A phenylalanine on a helix, a few residues beyond a methionine, stood out in the binding site on this STAS domain-containing protein from Ignavibacteria. The site was mostly helical, with hydrophobic side chains lying among serines, amides and glutamates, and the binder was a 118-residue nanobody. All structures and outcomes here were computed, and none was measured in an assay.

Target: MSEDFTIISELNNNILVLKTNGYINNTGGEKIAQEFSKHQDSVKKVVIDLEKSNVVNSIGISYLLEIVESLNESGGKLFFTNLDPTIEKTFQIMGIFQFAEKTDSIDSVVG

Starting nanobody: EVQLQASGGGLVQPGGSLRLSCAASGIHSKRYMMSWYRQAPGKQREVVATILKSALTRYQDSVEGRFTISRDMAKNTVYLQMNSLKPEDTAVYFCNAILFDRDFEDYWGQGTQVTVSS

Co-folded model of the target and the binder:
């Protein structure tokens, strides 16, 4: 069986970049959270690159909020970049931007 | 069925305090978000404060430091403590719940009026 969801993770200057590919539902959201947990003690900034993720559901979003909760305990922040307009609207409606930030590029978070 | 009942509004002088309550029934979700919104005359409804089931909170900039959102899990009630009230806080206040167990659904309580005037 092939998986529908994949992640490429990169650690750069204590910033974790997660480049996701696929549907951020219960399965995708869980995989994002699992990848974050491997690094959570060593990073304070996480960027999720959504260039290849065009669809989310509410369960997937709840996993992203788990990452927000973990980062807030250490004074860290969650960022999103390359958002499809539909995902951006969904995140606004679901309140995700109350807890996380948009960024135009990974370089602006590093700097 | 989810039902939200907001109460605690009233008339208060500038600098005063009020505590709003939102009694909730029918929430059985493992993960949810509760918020207070307000709508002033002639303005769009805006979020004031939010609390996650985990108790993580967020506030609109104009109320941070003056308002506190909290929850009593035993009574299924969310509160908004409003201190140092200003005339600009005059609005109808609504409570809202978003549940993450299903496709996007949100629930609203009836509004409660808060009026801050000398």
């Amino acid at each position: 069986m092939s998986e529908d969801f994949t992640i490429i993770s990169e650690l750069n200057n204590n910033i974790l970049v997660l480049k996701t590919n696929g549907y951020i539902n219960n399965t995708g959201g869980e995989k994002i959270a699992q990848e974050f947990s491997k690094h959570q003690d060593s990073v304070k900034k996480v960027v999720i690159d959504l260039e290849k993720s065009n669809v989310v559901n509410s369960i997937g979003i709840s996993y992203l909020l788990e990452i927000v909760e973990s980062l807030n305990e250490s004074g860290g922040k969650l960022f999103f970049t390359n958002l499809d307009p539909t995902i951006e609207k969904t995140f606004q409606i679901m309140g995700i931007f109350q807890f996380a930030e948009k960024t135009d590029s990974i370089d602006s978070v590093v700097g | 069925e989810v039902q939200l009942q907001a109460s605690g509004g009233g008339l208060v002088q500038p600098g005063g305090s009020l505590r709003l309550s939102c009694a909730a029934s029918g929430i059985h979700s493992k993960r949810y978000m509760m918020s207070w919104y307000r709508q002033a005359p002639g303005k769009q409804r805006e979020v004031v404060a939010t609390i996650l089931k985990s108790a993580l909170t967020r506030y609109q900039d104009s109320v941070e430091g003056r308002f506190t959102i909290s929850r009593d899990m035993a009574k299924n009630t969310v509160y908004l403590q409003m201190n140092s009230l200003k005339p600009e806080d005059t609005a109808v206040y609504f409570c809202n719940a978003i549940l993450f167990d299903r496709d996007f659904e949100d629930y609203w309580g009836q509004g409660t009026q808060v009026t801050v005037s000398s």

Residues are numbered sequentially along each chain, without an antibody numbering scheme. In the starting model, the nanobody's CDR2 surrounded that phenylalanine, the target's Phe99. CDR3 covered the target's Met94 and the helix running from Ser58 to Leu65, while CDR1 made a salt bridge to its Glu66. The starting design served as the current lead until a variant outranked it.

When Ile98 to Leu and Asp103 to Ala were introduced into CDR3, predicted binding was greatly weakened. Ile98 had packed against the target's Met94, and Asp103 had only grazed its Ser58. The variant could not be placed reliably on the target, so neither edit could be singled out.

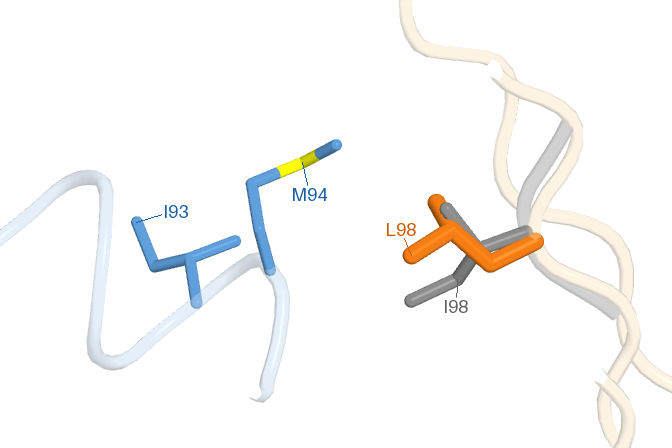
Ile98 to Leu, laid onto the earlier design's pose near the target's Ile93 and Met94, with the old side chain gray, the new one orange and target residues blue. Throughout, dashed lines are the polar contacts of just the one model drawn; the text counts only contacts that most of the models share.

Asp101 to Thr, also in CDR3, probably left the nanobody binding about as tightly. The aspartate had brushed the target's Ile59, whereas the threonine hydrogen-bonded through its backbone to the target's Ser58. The neighboring Phe100 lost its own backbone bond to that serine, so one bond seemed simply to replace another. The edit was not kept.

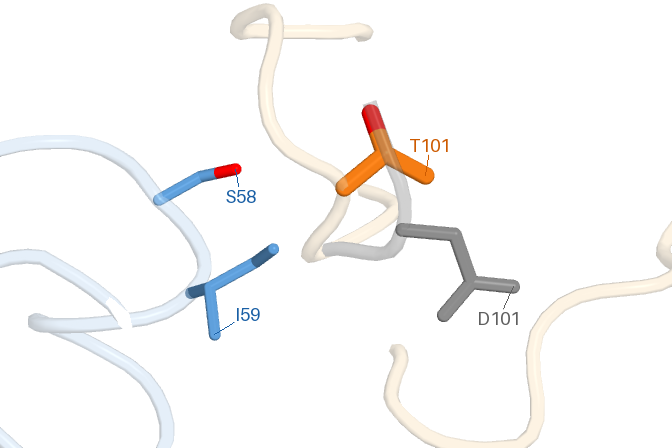
Asp101 to Thr beside the target's Ser58 and Ile59.

For Leu56 to Tyr in CDR2 with Ile98 to Pro in CDR3, the takeaway was that predicted binding deteriorated sharply. Leu56 had rested against the target's Glu69, Asn72 and Phe99, and Ile98 against its Met94. No dependable pose emerged. Tyrosine might have crowded the first site, or proline distorted the base of CDR3, but the trial could not separate these possibilities.

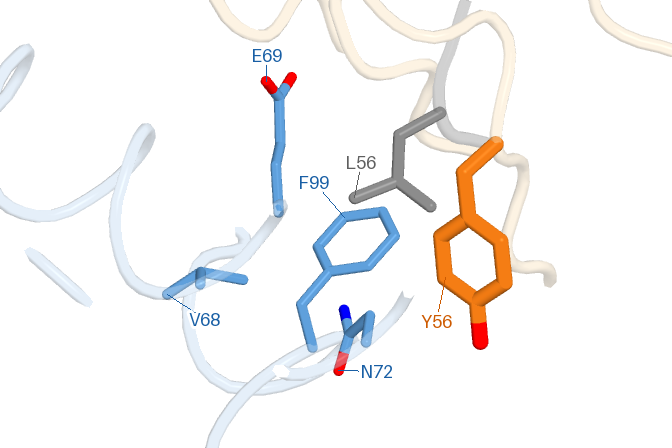
Leu56 to Tyr near the target's Val68, Glu69, Asn72 and Phe99.

Arg102 to Tyr yielded a binder expected to grip the target about as firmly as the current lead, and it was not adopted. Both residues hydrogen-bonded to the target's Ser58 through the CDR3 backbone. A main-chain contact can survive a very different side chain, which probably explained the tolerance.

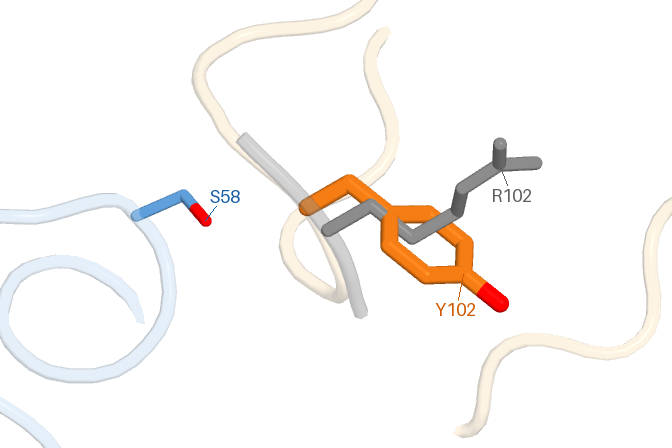
Arg102 to Tyr beside the target's Ser58.

The calculations indicated that Thr50 to His with Leu56 to Tyr, both in CDR2, strongly disfavored complex formation. Thr50 had hydrogen-bonded to the target's Gln98 and packed against both it and Phe99, which Leu56 also touched. Two larger rings around that phenylalanine may have been too much to accommodate, although the modelled complex was too uncertain to show a clash.

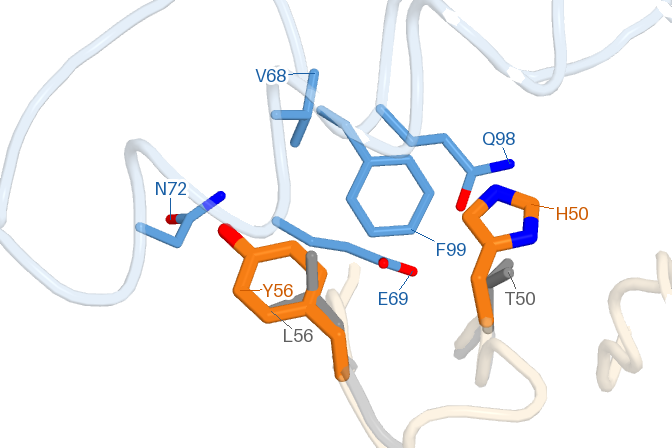
Leu56 to Tyr and Thr50 to His, laid onto the earlier design's pose near the target's Val68, Glu69, Asn72, Gln98 and Phe99.

With Thr50 to Gly and Phe100 to His, the predicted interaction was badly undermined. Glycine removed the hydroxyl available to the target's Gln98. Histidine put a smaller, polar ring in CDR3 where Phe100 had lain against the target's Ser58, Ile61, Ser62, Leu65 and Met94. Either loss could have mattered, and there was no trustworthy pose to distinguish them.

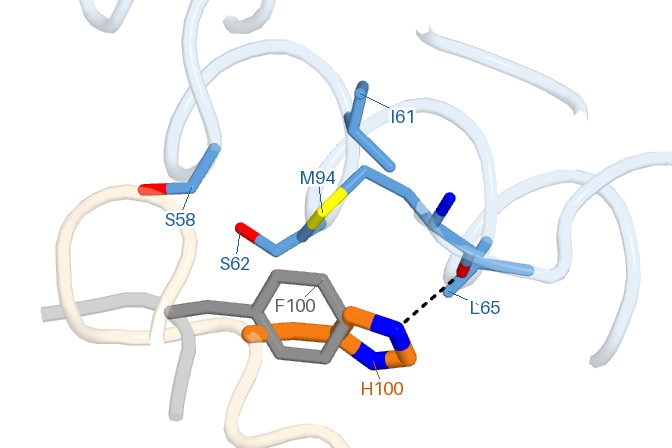
Phe100 to His among the target's Ser58, Ile61, Ser62, Leu65 and Met94.

When Arg58 to Val was introduced into CDR2, predicted binding was weakened. The nanobody's Arg58 had hydrogen-bonded to the target's Asn72 and the backbone of its Gln98, while packing on Gln98 and Phe99. The variant had no convincing placement. Valine presumably gave up those polar contacts while still occupying space close to the backbone.

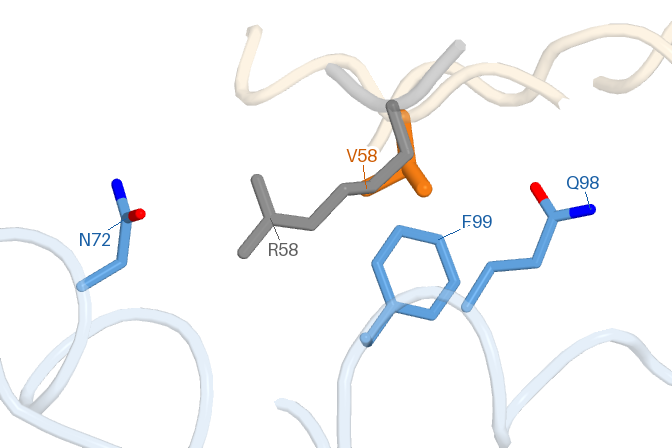
Arg58 to Val near the target's Asn72, Gln98 and Phe99.

Lys53 to Arg with Thr57 to Ala probably left the nanobody binding more tightly, and this pair of CDR2 edits entered the current lead. Lys53 had made no consistent contact, whereas arginine just reached the target's Glu69, an opposite charge. Position 57 skimmed the target's Phe99 before and after. Elsewhere, the nanobody's Phe104 gained packing on the target's Asn57 and Ser58, and its Arg31 traded packing on Glu66 for a hydrogen bond to Ser62. These modest shifts did not reveal which edit helped.

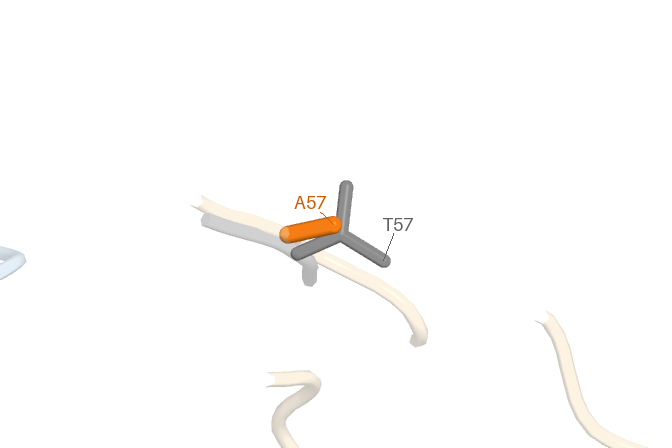
Thr57 to Ala, with no target residue close enough to be drawn.

The takeaway for Ile98 to Lys was that predicted binding improved, and the edit was carried forward. Lysine still packed on the target's Met94, as its long aliphatic stem allows even with a charged tip. The nanobody's Asp101 gained a backbone bond to the target's Ser58, but some packing was lost elsewhere, and no salt bridge appeared. The contacts did not clearly explain the gain.

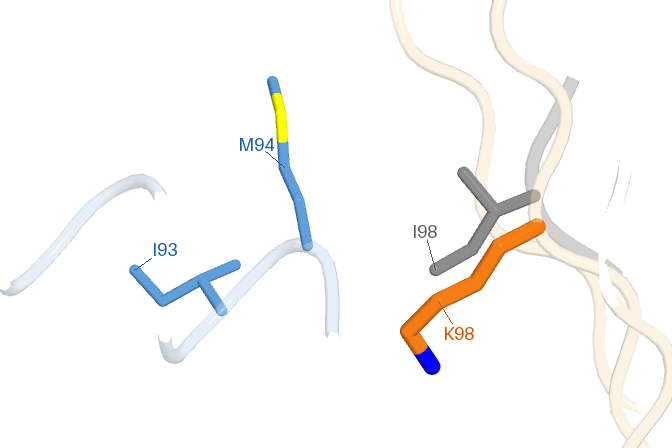
Ile98 to Lys beside the target's Ile93 and Met94.

Phe100 to Val yielded a binder predicted to grip far less firmly than the current lead. Phenylalanine had spanned the target's Ile61, Leu65 and Met94. Valine retained Ile61 and Leu65 and touched Ser62, but no longer reached Met94. This hydrophobic patch apparently needed the reach of the phenyl ring as well as its nonpolar character.

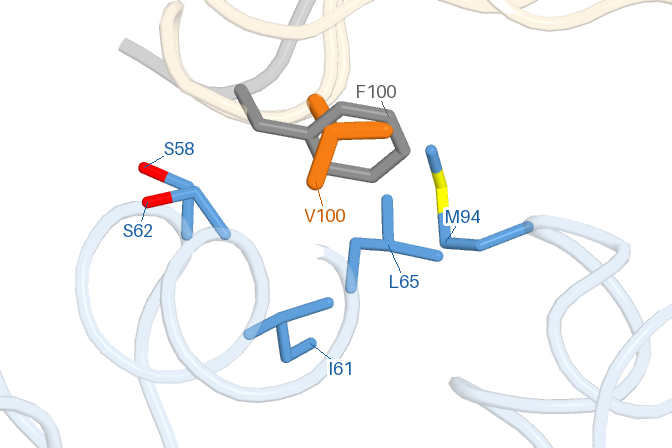
Phe100 to Val among the target's Ser58, Ile61, Ser62, Leu65 and Met94.

By calculation, Arg31 to Lys in CDR1 with Phe104 to Gln in CDR3 disfavored complex formation. Lysine preserved the salt bridge to the target's Glu66 and the packing on Ser62, adding a hydrogen bond to that serine. Glutamine lost the packing Phe104 had made on the target's Met94. Uncovering the methionine was a plausible cause, although the two edits were not tested separately.

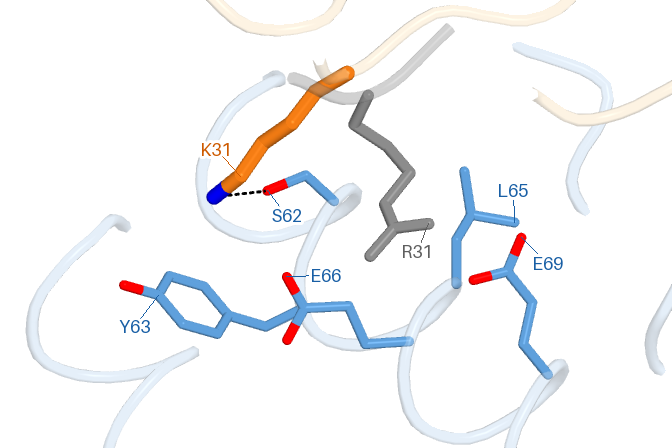
Arg31 to Lys near the target's Ser62, Tyr63, Leu65, Glu66 and Glu69.

With Arg58 to Gly, the predicted interaction was reinforced, and the variant became the current lead. Arginine had packed on the target's Phe99, whereas glycine hardly touched it or Gln98. The gains lay elsewhere. In the nanobody's framework, Tyr37 hydrogen-bonded to the backbone of the target's Ile93, and Val47 packed on its Gly95. In CDR2, Thr50 added a backbone bond to the target's Gln98. Removing the side chain seemingly let this face settle closer, outweighing some packing lost by CDR1's Arg31 and Met33.

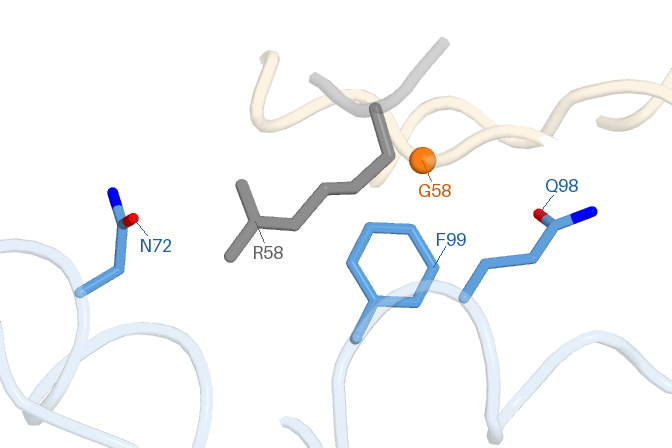
Arg58 to Gly near the target's Asn72, Gln98 and Phe99.

When Thr50 to Ile was introduced, predicted binding fell steeply. Threonine had bonded to the target's Gln98 through both backbone and side chain. Isoleucine packed on the target's Gly95, Gln98 and Phe99 but made neither bond, and the nanobody's Val47 lost its contact with Gly95. A new backbone bond from Tyr59 to the target's Gln98 did not make up for this. The position appeared to need a small residue bearing a hydroxyl.

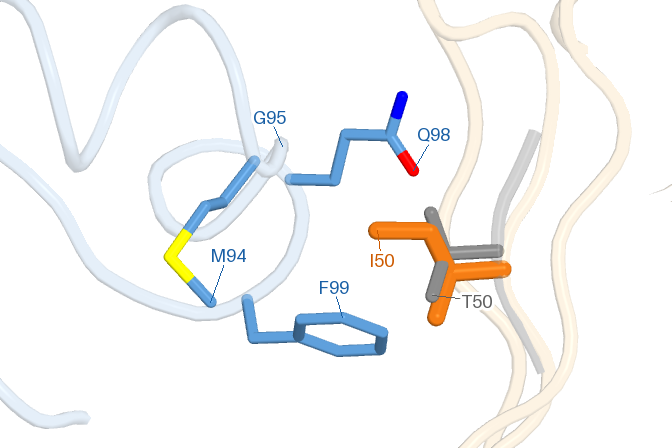
Thr50 to Ile near the target's Met94, Gly95, Gln98 and Phe99.

Ala57 to Lys probably left binding about as tight, and alanine stayed. Either residue made only glancing contact with the target's Phe99, suggesting that the longer side chain had room outside the interface. The nanobody's Ser54 lost a backbone bond to the target's Glu69 at no evident cost.

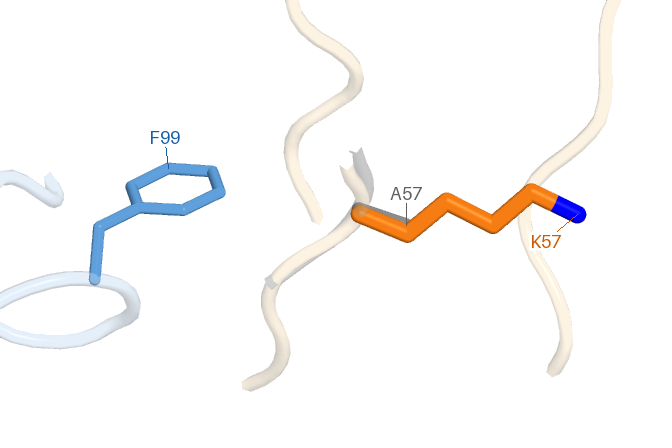
Ala57 to Lys near the target's Phe99.

For Leu56 to Ile with Gly58 to Arg, the takeaway was that predicted binding deteriorated. Isoleucine kept leucine's contacts with the target's Asn72 and Phe99 and added Glu69, while arginine bonded to Asn72 and packed on Phe99. Yet the Tyr37, Val47 and Thr50 backbone contacts that had arrived with glycine all disappeared. This reversal was consistent with arginine holding the framework away, though an effect of isoleucine could not be excluded.

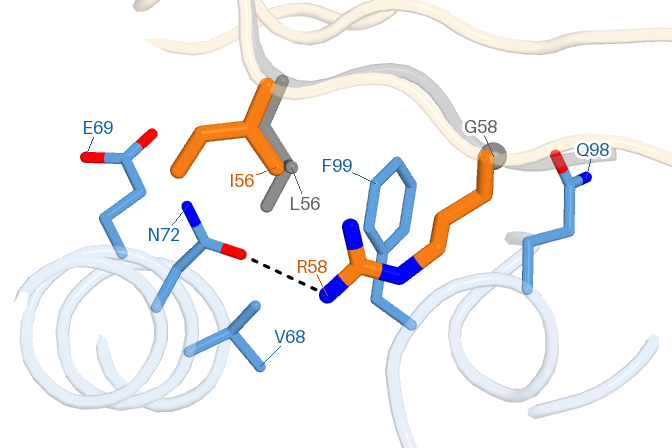
Leu56 to Ile and Gly58 to Arg near the target's Val68, Glu69, Asn72, Gln98 and Phe99.

Gly58 to Glu yielded a binder expected to grip much less firmly than the current lead. Glutamate packed on the target's Phe99, which glycine had only grazed, and CDR1 regained some packing. Again the nanobody's Tyr37 and Val47 contacts and the Thr50 backbone bond vanished, this time from a lone edit. Together with the valine and arginine results, this suggested that a side chain here obstructed a closer fit.

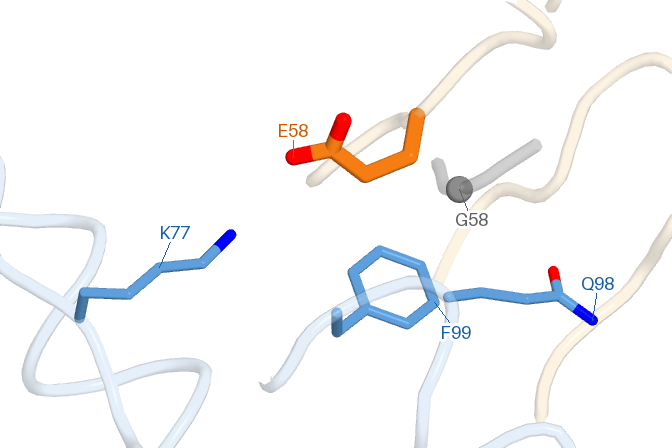
Gly58 to Glu near the target's Lys77, Gln98 and Phe99.

The calculations indicated that Ala57 to Thr was roughly neutral toward complex formation, so the current lead stood. The restored threonine skimmed the target's Phe99 just as alanine had, and Ser54 again lost its backbone bond to the target's Glu69. This hinted that Arg53 had mattered more in the earlier pair, although the surrounding sequence had since changed.

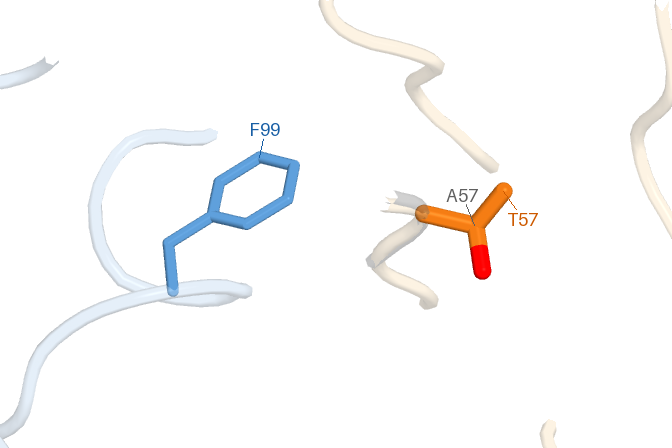
Ala57 to Thr near the target's Phe99.

With Ala55 to Gly, the predicted interaction was essentially undisturbed, and the edit was not retained. Neither residue made a persistent target contact, so this part of CDR2 evidently had little to gain or lose from a methyl group.

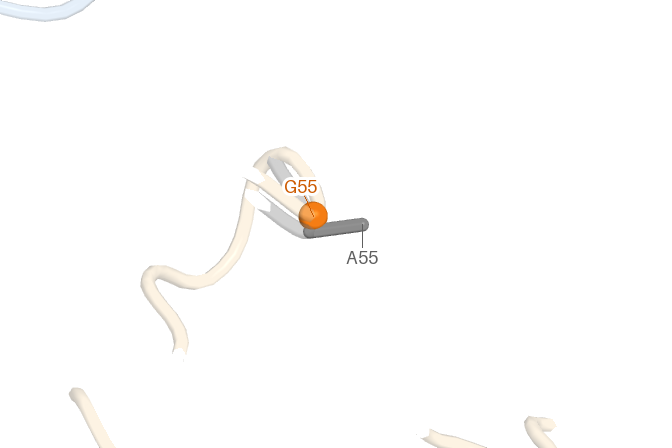
Ala55 to Gly, with no target residue close enough to be drawn.

When Tyr59 to Pro in CDR2 and Phe100 to Tyr in CDR3 were introduced, predicted binding was greatly weakened. Position 59 remained marginal to the interface, but nearby Val47 lost the target's Gly95, Thr50 lost its backbone bond to Gln98, and Leu56 lost Phe99. Tyr100 made a backbone bond to the target's Ser58 and kept Leu65, while giving up packing on Ser58, Ser62 and Met94. Proline may have distorted the strand, or the added hydroxyl may have suited the hydrophobic patch poorly.

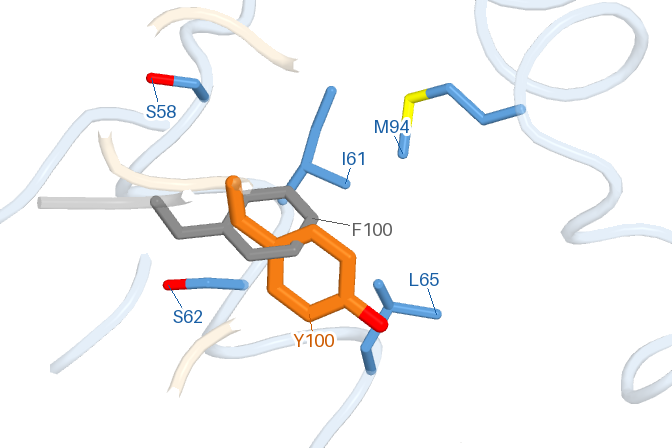
Phe100 to Tyr among the target's Ser58, Ile61, Ser62, Leu65 and Met94.

The best design overall carried Lys53 to Arg, Thr57 to Ala, Arg58 to Gly and Ile98 to Lys. It had a confidently modelled interface and was predicted to bind far better than the starting nanobody.

Final nanobody: EVQLQASGGGLVQPGGSLRLSCAASGIHSKRYMMSWYRQAPGKQREVVATILRSALAGYQDSVEGRFTISRDMAKNTVYLQMNSLKPEDTAVYFCNAKLFDRDFEDYWGQGTQVTVSS

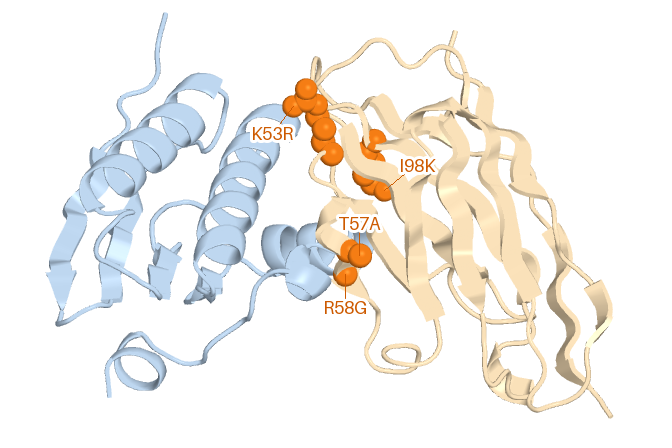
The whole final complex, with the target pale blue, the binder pale orange and side chains that differ from the start shown as orange spheres.

The predictions favored a binder that covered the target's Met94 and Phe99 and lay close against the stretch between them. On the nanobody, that meant phenylalanine at 100 to span the target's Leu65 and Met94, with lysine at 98 and Met33 also against the methionine. Around the target's Phe99, the favored design held leucines at 52 and 56, and a small hydroxyl-bearing threonine at 50 that bonded to Gln98. Glycine at 58 apparently let framework Tyr37 and Val47 reach the target's Ile93 backbone and Gly95. Ser54 and the backbone of residue 102 supplied hydrogen bonds to the target's Glu69 and Ser58, respectively.

Nanobody positions 55, 57, 101 and 102 tolerated the replacements tried. The predictions argued against a side chain at 58, a larger nonpolar residue at 50 and a smaller one at 100. They also cast doubt, from paired edits only, on polar rings at 100, tyrosine at 56, glutamine at 104 and proline at 59 or 98.